Side-chain substitutions in a minibinder against a HEPN domain protein

The target, a HEPN domain-containing protein from Actinomycetes (possibly one domain of it): MKWEQGRVVVDHMIVDGELERVQASREHADRLLEQAKRHVESAEQTCASDPEGAYGMLYDAGRKALWSVLANQGLRPTRQGDHLAVYRAVTAQLDPPMGPQLRPFDRMRRQRHAAEYPQADTPELVSVDVLDDVPKIQAIVHIAEGVLDSMSVF

The starting minibinder, 94 residues long: MSEEERRELEEAVEQEKMWLTVWLPLAVSSYKIMNLGVEEAEAMRRAGEELLARVEGMSAEEQLAALREGRAELVEASREFERLMAEREAARRQ

The two are predicted to dock like this:
């Protein structure tokens, strides 16, 4: 069955050069999810000693989980689309009802960027910041695992 | 109606049912993982199950109308819930 929700948005993203078609690969999607799960574990284990590094790892887990959905569909982001294209493409297809579960990724994307380019008054990330976002990324991994069977080739 | 129109109607019904049988349960289980509004999430799951049961036996045209109306109601409830959770998050950060 072809997935109709969000198809217009994704089609436009392909035409605009933010996404491109590639060979769909369930094996690639499964690898991305496996890596995402390991990144969550690593972030939890290291956040006390390196909260900024752990936050980056946690963000990468979310990014790979979202990417897994697209890889299974035969899509990948271009350099123009980058991480935002991954978020927009998956969200267009799954919201509603999954917008609330996916939106934390976009906040984390911005927070990760701010932490990478700190200014003198940029608040430091602490381990609580990482731990508070762990369940949010775990939810995204769970969603990605749950949709692979129903969201194959685009 | 034509055969093409019948096929399109049946596909639309199937898509609405997939939203209730795949997307909505994933939304509910992921809310639980986030520890957000578990009771509201379970209420949405039950409403989805009741909608599926209610349309059983209807014609495809009747099912599509009822499923679309029911999904719109669930989406509105989900947005109201999301707004409440944003208010809780803002209050917690004070």
């Amino acid at each position: 069955m072809k997935w109709e929700q969000g198809r217009v948005v994704v089609d436009h993203m392909i035409v605009d050069g933010e996404l491109e078609r590639v060979q769909a690969s369930r094996e690639h999607a499964d690898r991305l999810l496996e890596q995402a799960k390991r990144h969550v574990e690593s972030a939890e284990q290291t956040c006390a000693s390196d909260p900024e590094g752990a936050y980056g790892m946690l963000y990468d887990a979310g990014r790979k989980a979202l990417w897994s959905v697209l890889a299974n569909q035969g899509l990948r982001p271009t350099r123009q689309g980058d991480h935002l294209a991954v978020y927009r493409a998956v969200t267009a297809q799954l919201d509603p009802p999954m917008g609330p579960q996916l939106r934390p990724f976009d906040r984390m994307r911005r927070q990760r960027h701010a932490a990478e380019y700190p200014q003198a008054d940029t608040p430091e990330l602490v381990s609580v910041d990482v731990l508070d976002d762990v369940p949010k990324i775990q939810a995204i991994v769970h969603i990605a695992e749950g949709v692979l069977d129903s969201m194959s080739v685009f | 109606m034509s055969e093409e129109e019948r096929r399109e109607l049946e596909e639309a019904v199937e898509q609405e049912k997939m939203w209730l049988t795949v997307w909505l349960p994933l939304a509910v289980s992921s809310y639980k993982i986030m520890n957000l509004g578990v009771e509201e999430a379970e209420a949405m799951r039950r409403a989805g199950e009741e909608l599926l049961a209610r349309v059983e036996g209807m014609s495809a045209e009747e099912q599509l109308a009822a499923l679309r109306e029911g999904r719109a109601e669930l989406v509105e409830a989900s947005r109201e819930f999301e707004r409440l959770m944003a208010e809780r998050e803002a209050a917690r950060r004070q």

The site spans the target's N-terminus, a loop at P96 to M98, the helix carrying P100, Q101 and R103, and a helical face around A139 and H142. Binder helix 1 makes most of the contacts, with support from helix 3. Every structure and effect on binding here comes from computation, not experiment.

Each mutant is built on and compared with the parent sequence, meaning the best design so far. Substitutions are always in the binder.

The first mutant is M18G, in helix 1, where the methionine lies against target M1 and W3. The substitution is predicted to be tolerated, with no gain, so the parent sequence stays. Glycine only grazes W3, and binder Q15 loses touch with M1, suggesting that this packing contributes little.

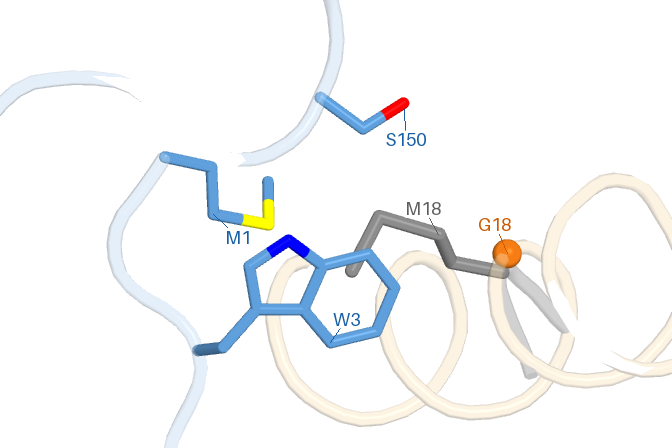
M18G near target M1, W3 and S150, with the old side chain in gray, the new residue in orange and target residues in blue. The close-ups each come from a single predicted structure, whose polar contacts are dashed; the description keeps to bonds found in a majority of the models.

S30P replaces a helix 1 serine that hydrogen bonds to target Q101 and sits against A139 and I143. This is predicted to destabilize the complex severely, and it is dropped. Proline touches only target H142, and farther away binder W19 trades target P96 for Q5. Proline lacks both the hydroxyl and the backbone NH, so it probably disturbs the helix as well as removing a hydrogen bond.

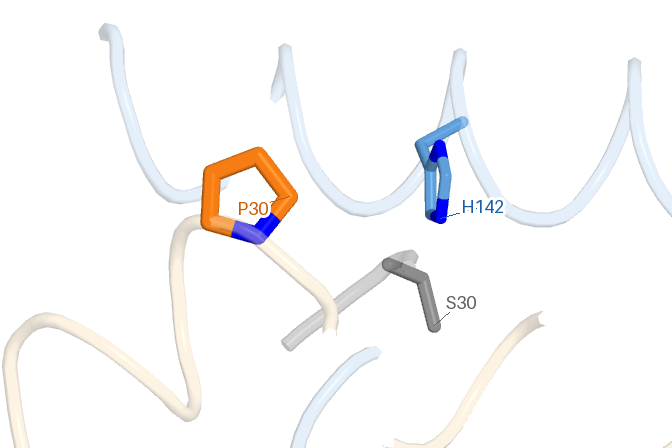
S30P beside target H142, with the old binder laid onto the new pose.

V75Q and E82L come together in helix 3. The valine touches target P96, while the glutamate rests on target P100 and forms a salt bridge with R103. The pair is expected to hurt and is not kept. Both new side chains still reach their prolines, but leucine cannot pair with the arginine. That is a plausible cause, although V75Q may share the blame.

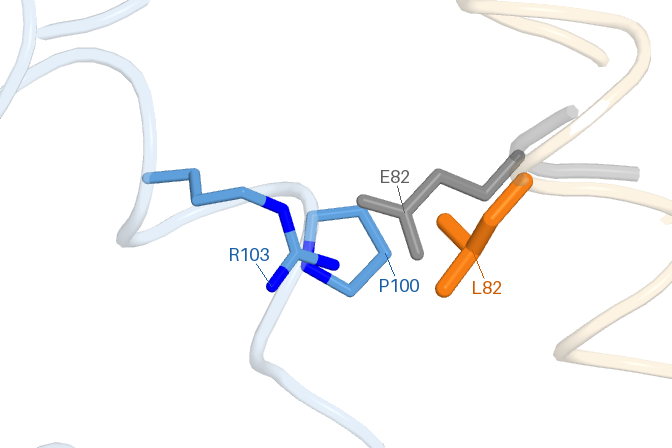
E82L with target P100 and R103.

W23Q changes a helix 1 tryptophan that contacts target W3, L94, P97, M98, V147 and M151. It is predicted to stabilize the complex, and this mutant becomes the parent sequence. Glutamine keeps W3, P97 and M98 and adds a hydrogen bond to target Q5. A smaller, polar side chain may fit more comfortably between the N-terminus and the loop, even though it covers less hydrophobic surface.

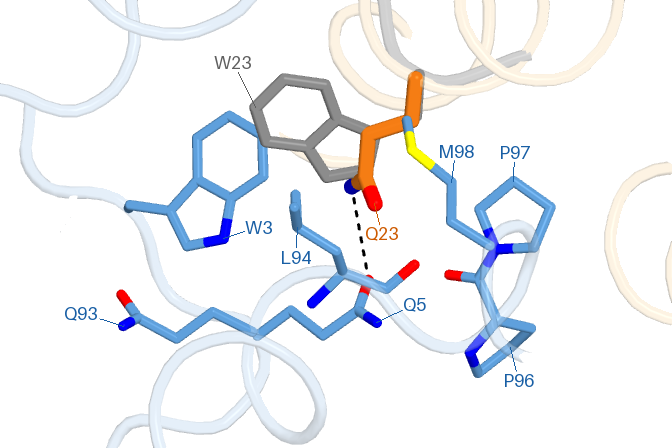
W23Q among target W3, Q5, L94, P97 and M98.

The next mutant combines V22A and I33L in helix 1. The valine touches target S150, and the isoleucine lies across target Q138, A139 and H142. Together they are predicted to be damaging, so neither carries forward. Alanine has no stable contact, and leucine retains only H142. Lost packing at either position could explain the result.

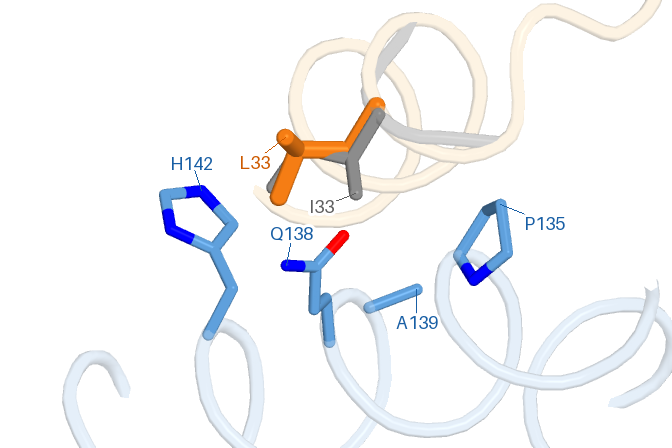
I33L facing target P135, Q138, A139 and H142.

Y31L and E82Q alter two residues that meet target P100. The helix 1 tyrosine also touches target Q101, and the glutamate has its salt bridge to R103. Predicted binding is essentially unchanged, and the parent sequence stands. Leucine keeps Q101, while glutamine keeps P100 and hydrogen bonds to R103. A neutral polar partner appears sufficient for this arginine, at least in this combination.

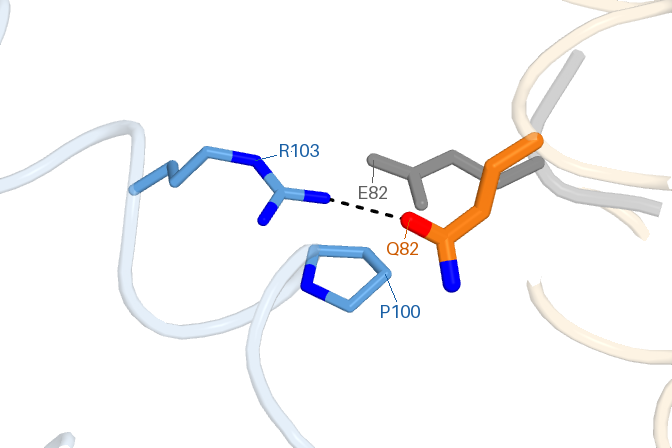
E82Q with target P100 and R103.

In the mutant with E14M and R71L, the old helix 1 glutamate lies against target M1 and the helix 3 arginine just brushes target Q5. The substitutions are expected to neither help nor hurt, and are left behind. Methionine still touches M1, and leucine finds no lasting partner. Both positions seem too peripheral for added hydrophobicity to matter.

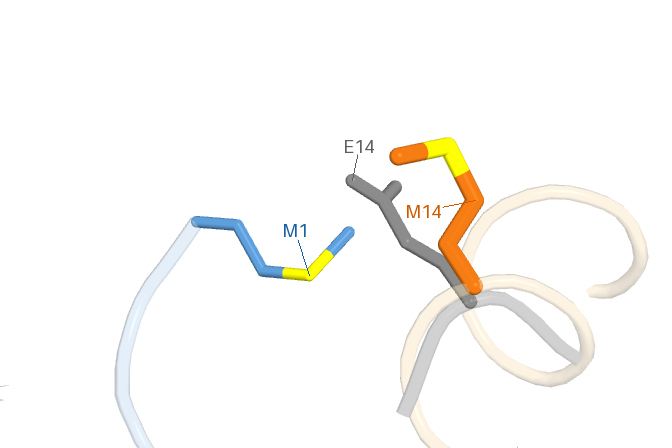
E14M next to target M1.

V22A appears again, now with Y31D, replacing the valine on target S150 and the tyrosine on target P100 and Q101. This combination is predicted to destabilize the complex and is discarded. The binder shifts: alanine meets target W3, aspartate only skims Q101 and A139, and binder W19 loses target P96. Since leucine is tolerated at 31, a short, charged side chain may suit that spot poorly, but V22A is present in both of its unfavorable pairs and cannot be cleared.

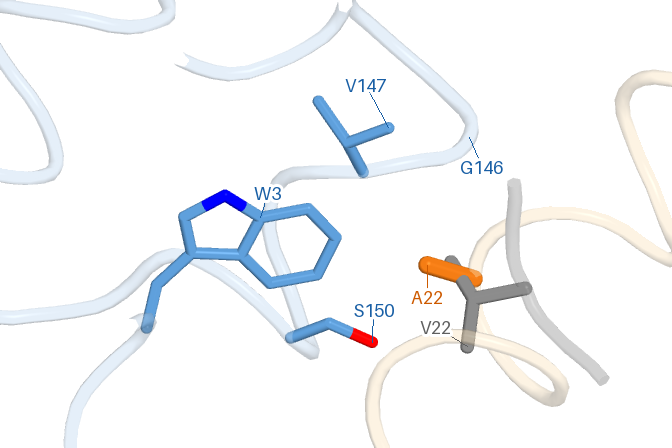
V22A with target W3, G146, V147 and S150.

I33F puts an aromatic ring in place of the isoleucine on target Q138, A139 and H142. The predicted effect is neutral, so isoleucine stays. Phenylalanine reaches the same residues, while binder S29 and S30 lose their packing against H142 and A139, respectively. The ring may do the same job while slightly displacing its neighbors.

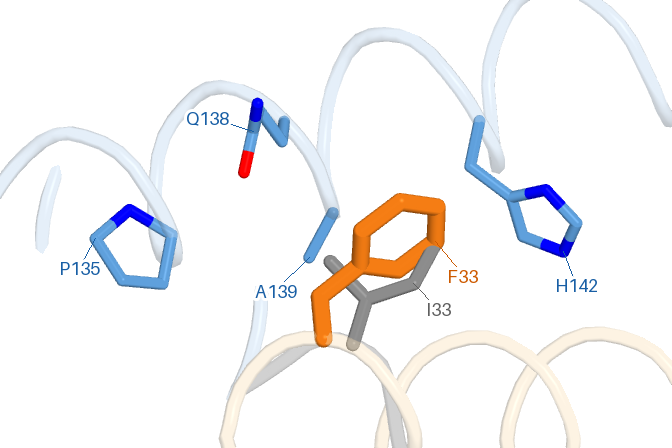
I33F facing target P135, Q138, A139 and H142.

V22L lengthens the side chain that touches target S150. It is predicted to be tolerated without benefit and is not adopted. Leucine contacts target W3 instead, and binder L26 picks up target H142 and I143. The contacts alone do not explain why this brings no gain.

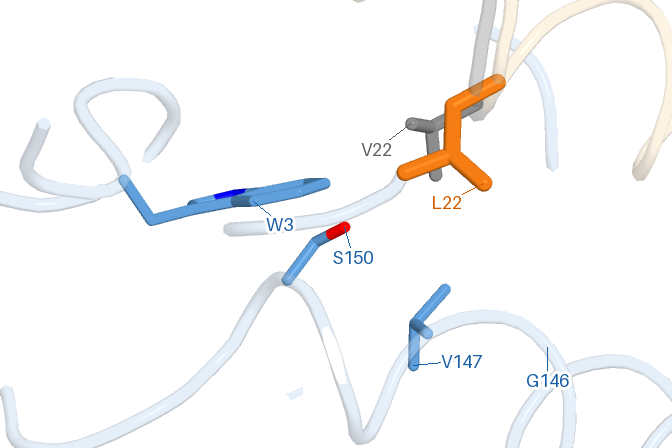
V22L with target W3, G146, V147 and S150.

I33D and E82S replace the isoleucine on target Q138, A139 and H142 and the glutamate on target P100 and R103. This mutant is expected to hurt binding, and the parent sequence is retained. Aspartate hydrogen bonds to H142 but gives up the packing, while serine still touches P100 and hydrogen bonds to R103. Because serine's contacts resemble those of the tolerated glutamine, lost hydrophobic cover at 33 is the likelier cause.

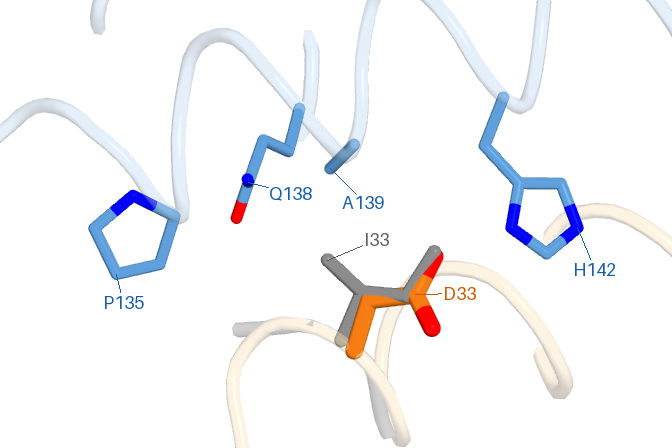
I33D facing target P135, Q138, A139 and H142.

M18Q and W19L change neighbors in helix 1. The methionine touches target M1 and W3; the tryptophan lies on target P96 and P97 and hydrogen bonds to the P96 backbone. The pair is predicted to be advantageous and joins W23Q in the parent sequence. Glutamine keeps only W3 and leucine only P97, but binder M85 in helix 3 now reaches target P100 and P104. Removing the bulky ring may let helix 3 settle closer, though neither substitution is tested alone.

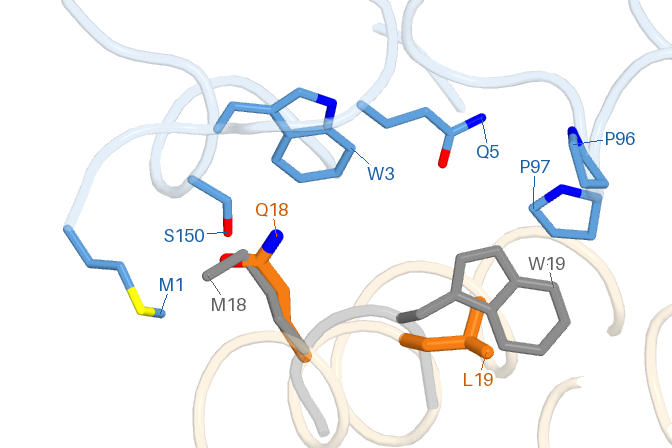
M18Q and W19L with target M1, W3, Q5, P96 and P97.

Q18L and L19W then replace the glutamine on target W3 and the leucine on target P97. The prediction is that they destabilize the complex, so Q18 and L19 remain. L18 touches target M1 and tryptophan regains its hydrogen bond to P96, while binder M85 loses target P100 and P104. Together with the tolerance for glycine at 18, this points toward position 19 as the more influential one, without isolating it.

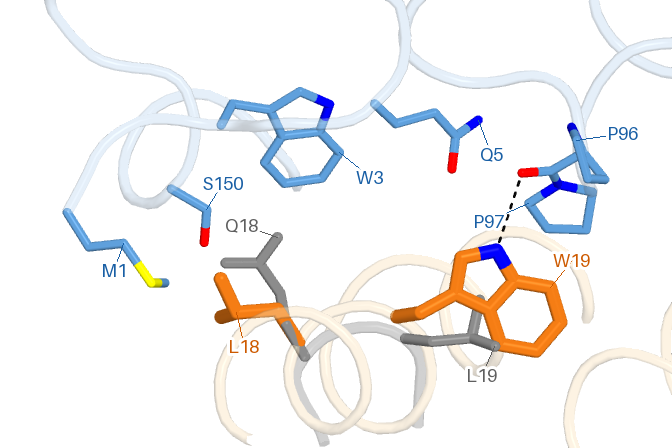
Q18L and L19W with target M1, W3, Q5, P96 and P97.

R92D reverses a charge in the binder's C-terminal tail, where the arginine lies against the similarly charged target R107. It is expected to make little difference and is not kept. Aspartate forms a salt bridge with target K136 but sits near the acidic D132 and D133, and binder R93 loses target E124, V126 and D129. The gains and losses probably cancel.

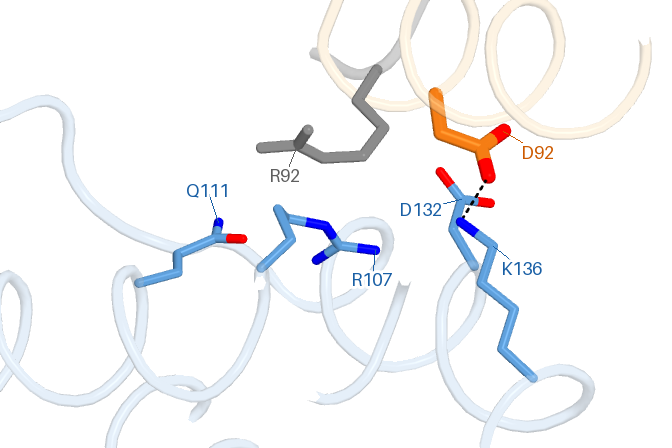
R92D among target R107, Q111, D132 and K136.

M34D and E82N replace the helix 1 methionine spanning target Q101, K136 and A139, and the glutamate that touches target P100 and pairs with R103 near D95. The mutant is predicted to be damaging and is set aside. Aspartate forms a salt bridge with K136 but loses the other packing, and asparagine hydrogen bonds to D95 while losing R103. The new polar contacts apparently do not repay those losses, and either substitution could be responsible.

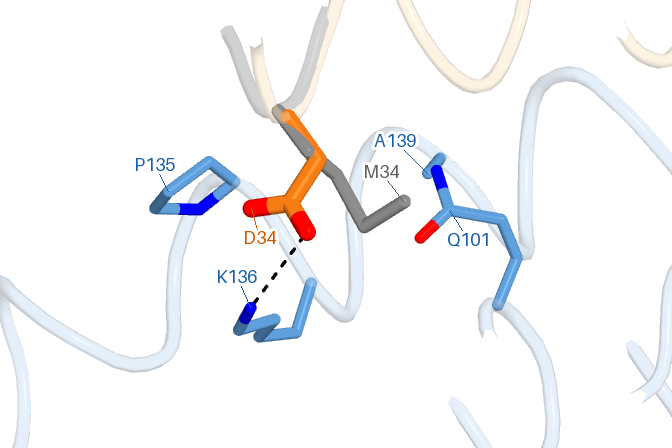
M34D with target Q101, P135, K136 and A139.

The best design overall carries M18Q, W19L and W23Q, and is predicted to form a much more favorable complex than the starting design: MSEEERRELEEAVEQEKQLLTVQLPLAVSSYKIMNLGVEEAEAMRRAGEELLARVEGMSAEEQLAALREGRAELVEASREFERLMAEREAARRQ

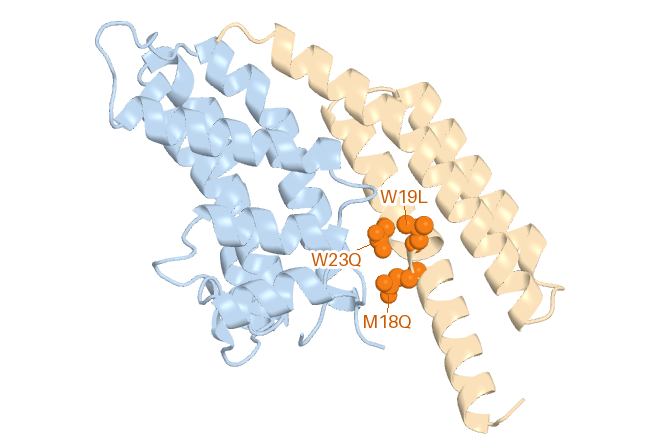
The final complex, with the target in pale blue, the binder in pale orange and the side chains that differ from the start as orange spheres.

For this target, the predictions favor moderately sized side chains facing the N-terminus and the proline loop: glutamine at binder position 23, and leucine at 19 alongside glutamine at 18, in preference to the two tryptophans. Q23 touches target W3 and P97 in the final model but no longer bonds to Q5, so its size may matter more than that hydrogen bond.

Farther along helix 1, the predictions favor serine at 30 to bond with target Q101, and hydrophobic bulk at 31, 33 and 34: tyrosine or leucine, isoleucine or phenylalanine, and methionine, respectively. On helix 3 they favor glutamate or glutamine at 82 to engage target R103, with M85 able to reach target P100 and P104. Binder positions 14, 71 and 92 look permissive, and 22 accepts valine or leucine. The clearest thing to avoid is proline at 30. On the weaker evidence of paired substitutions, the predictions also disfavor aspartate at 31, 33 or 34, alanine at 22, and side chains at 82 that let go of target R103.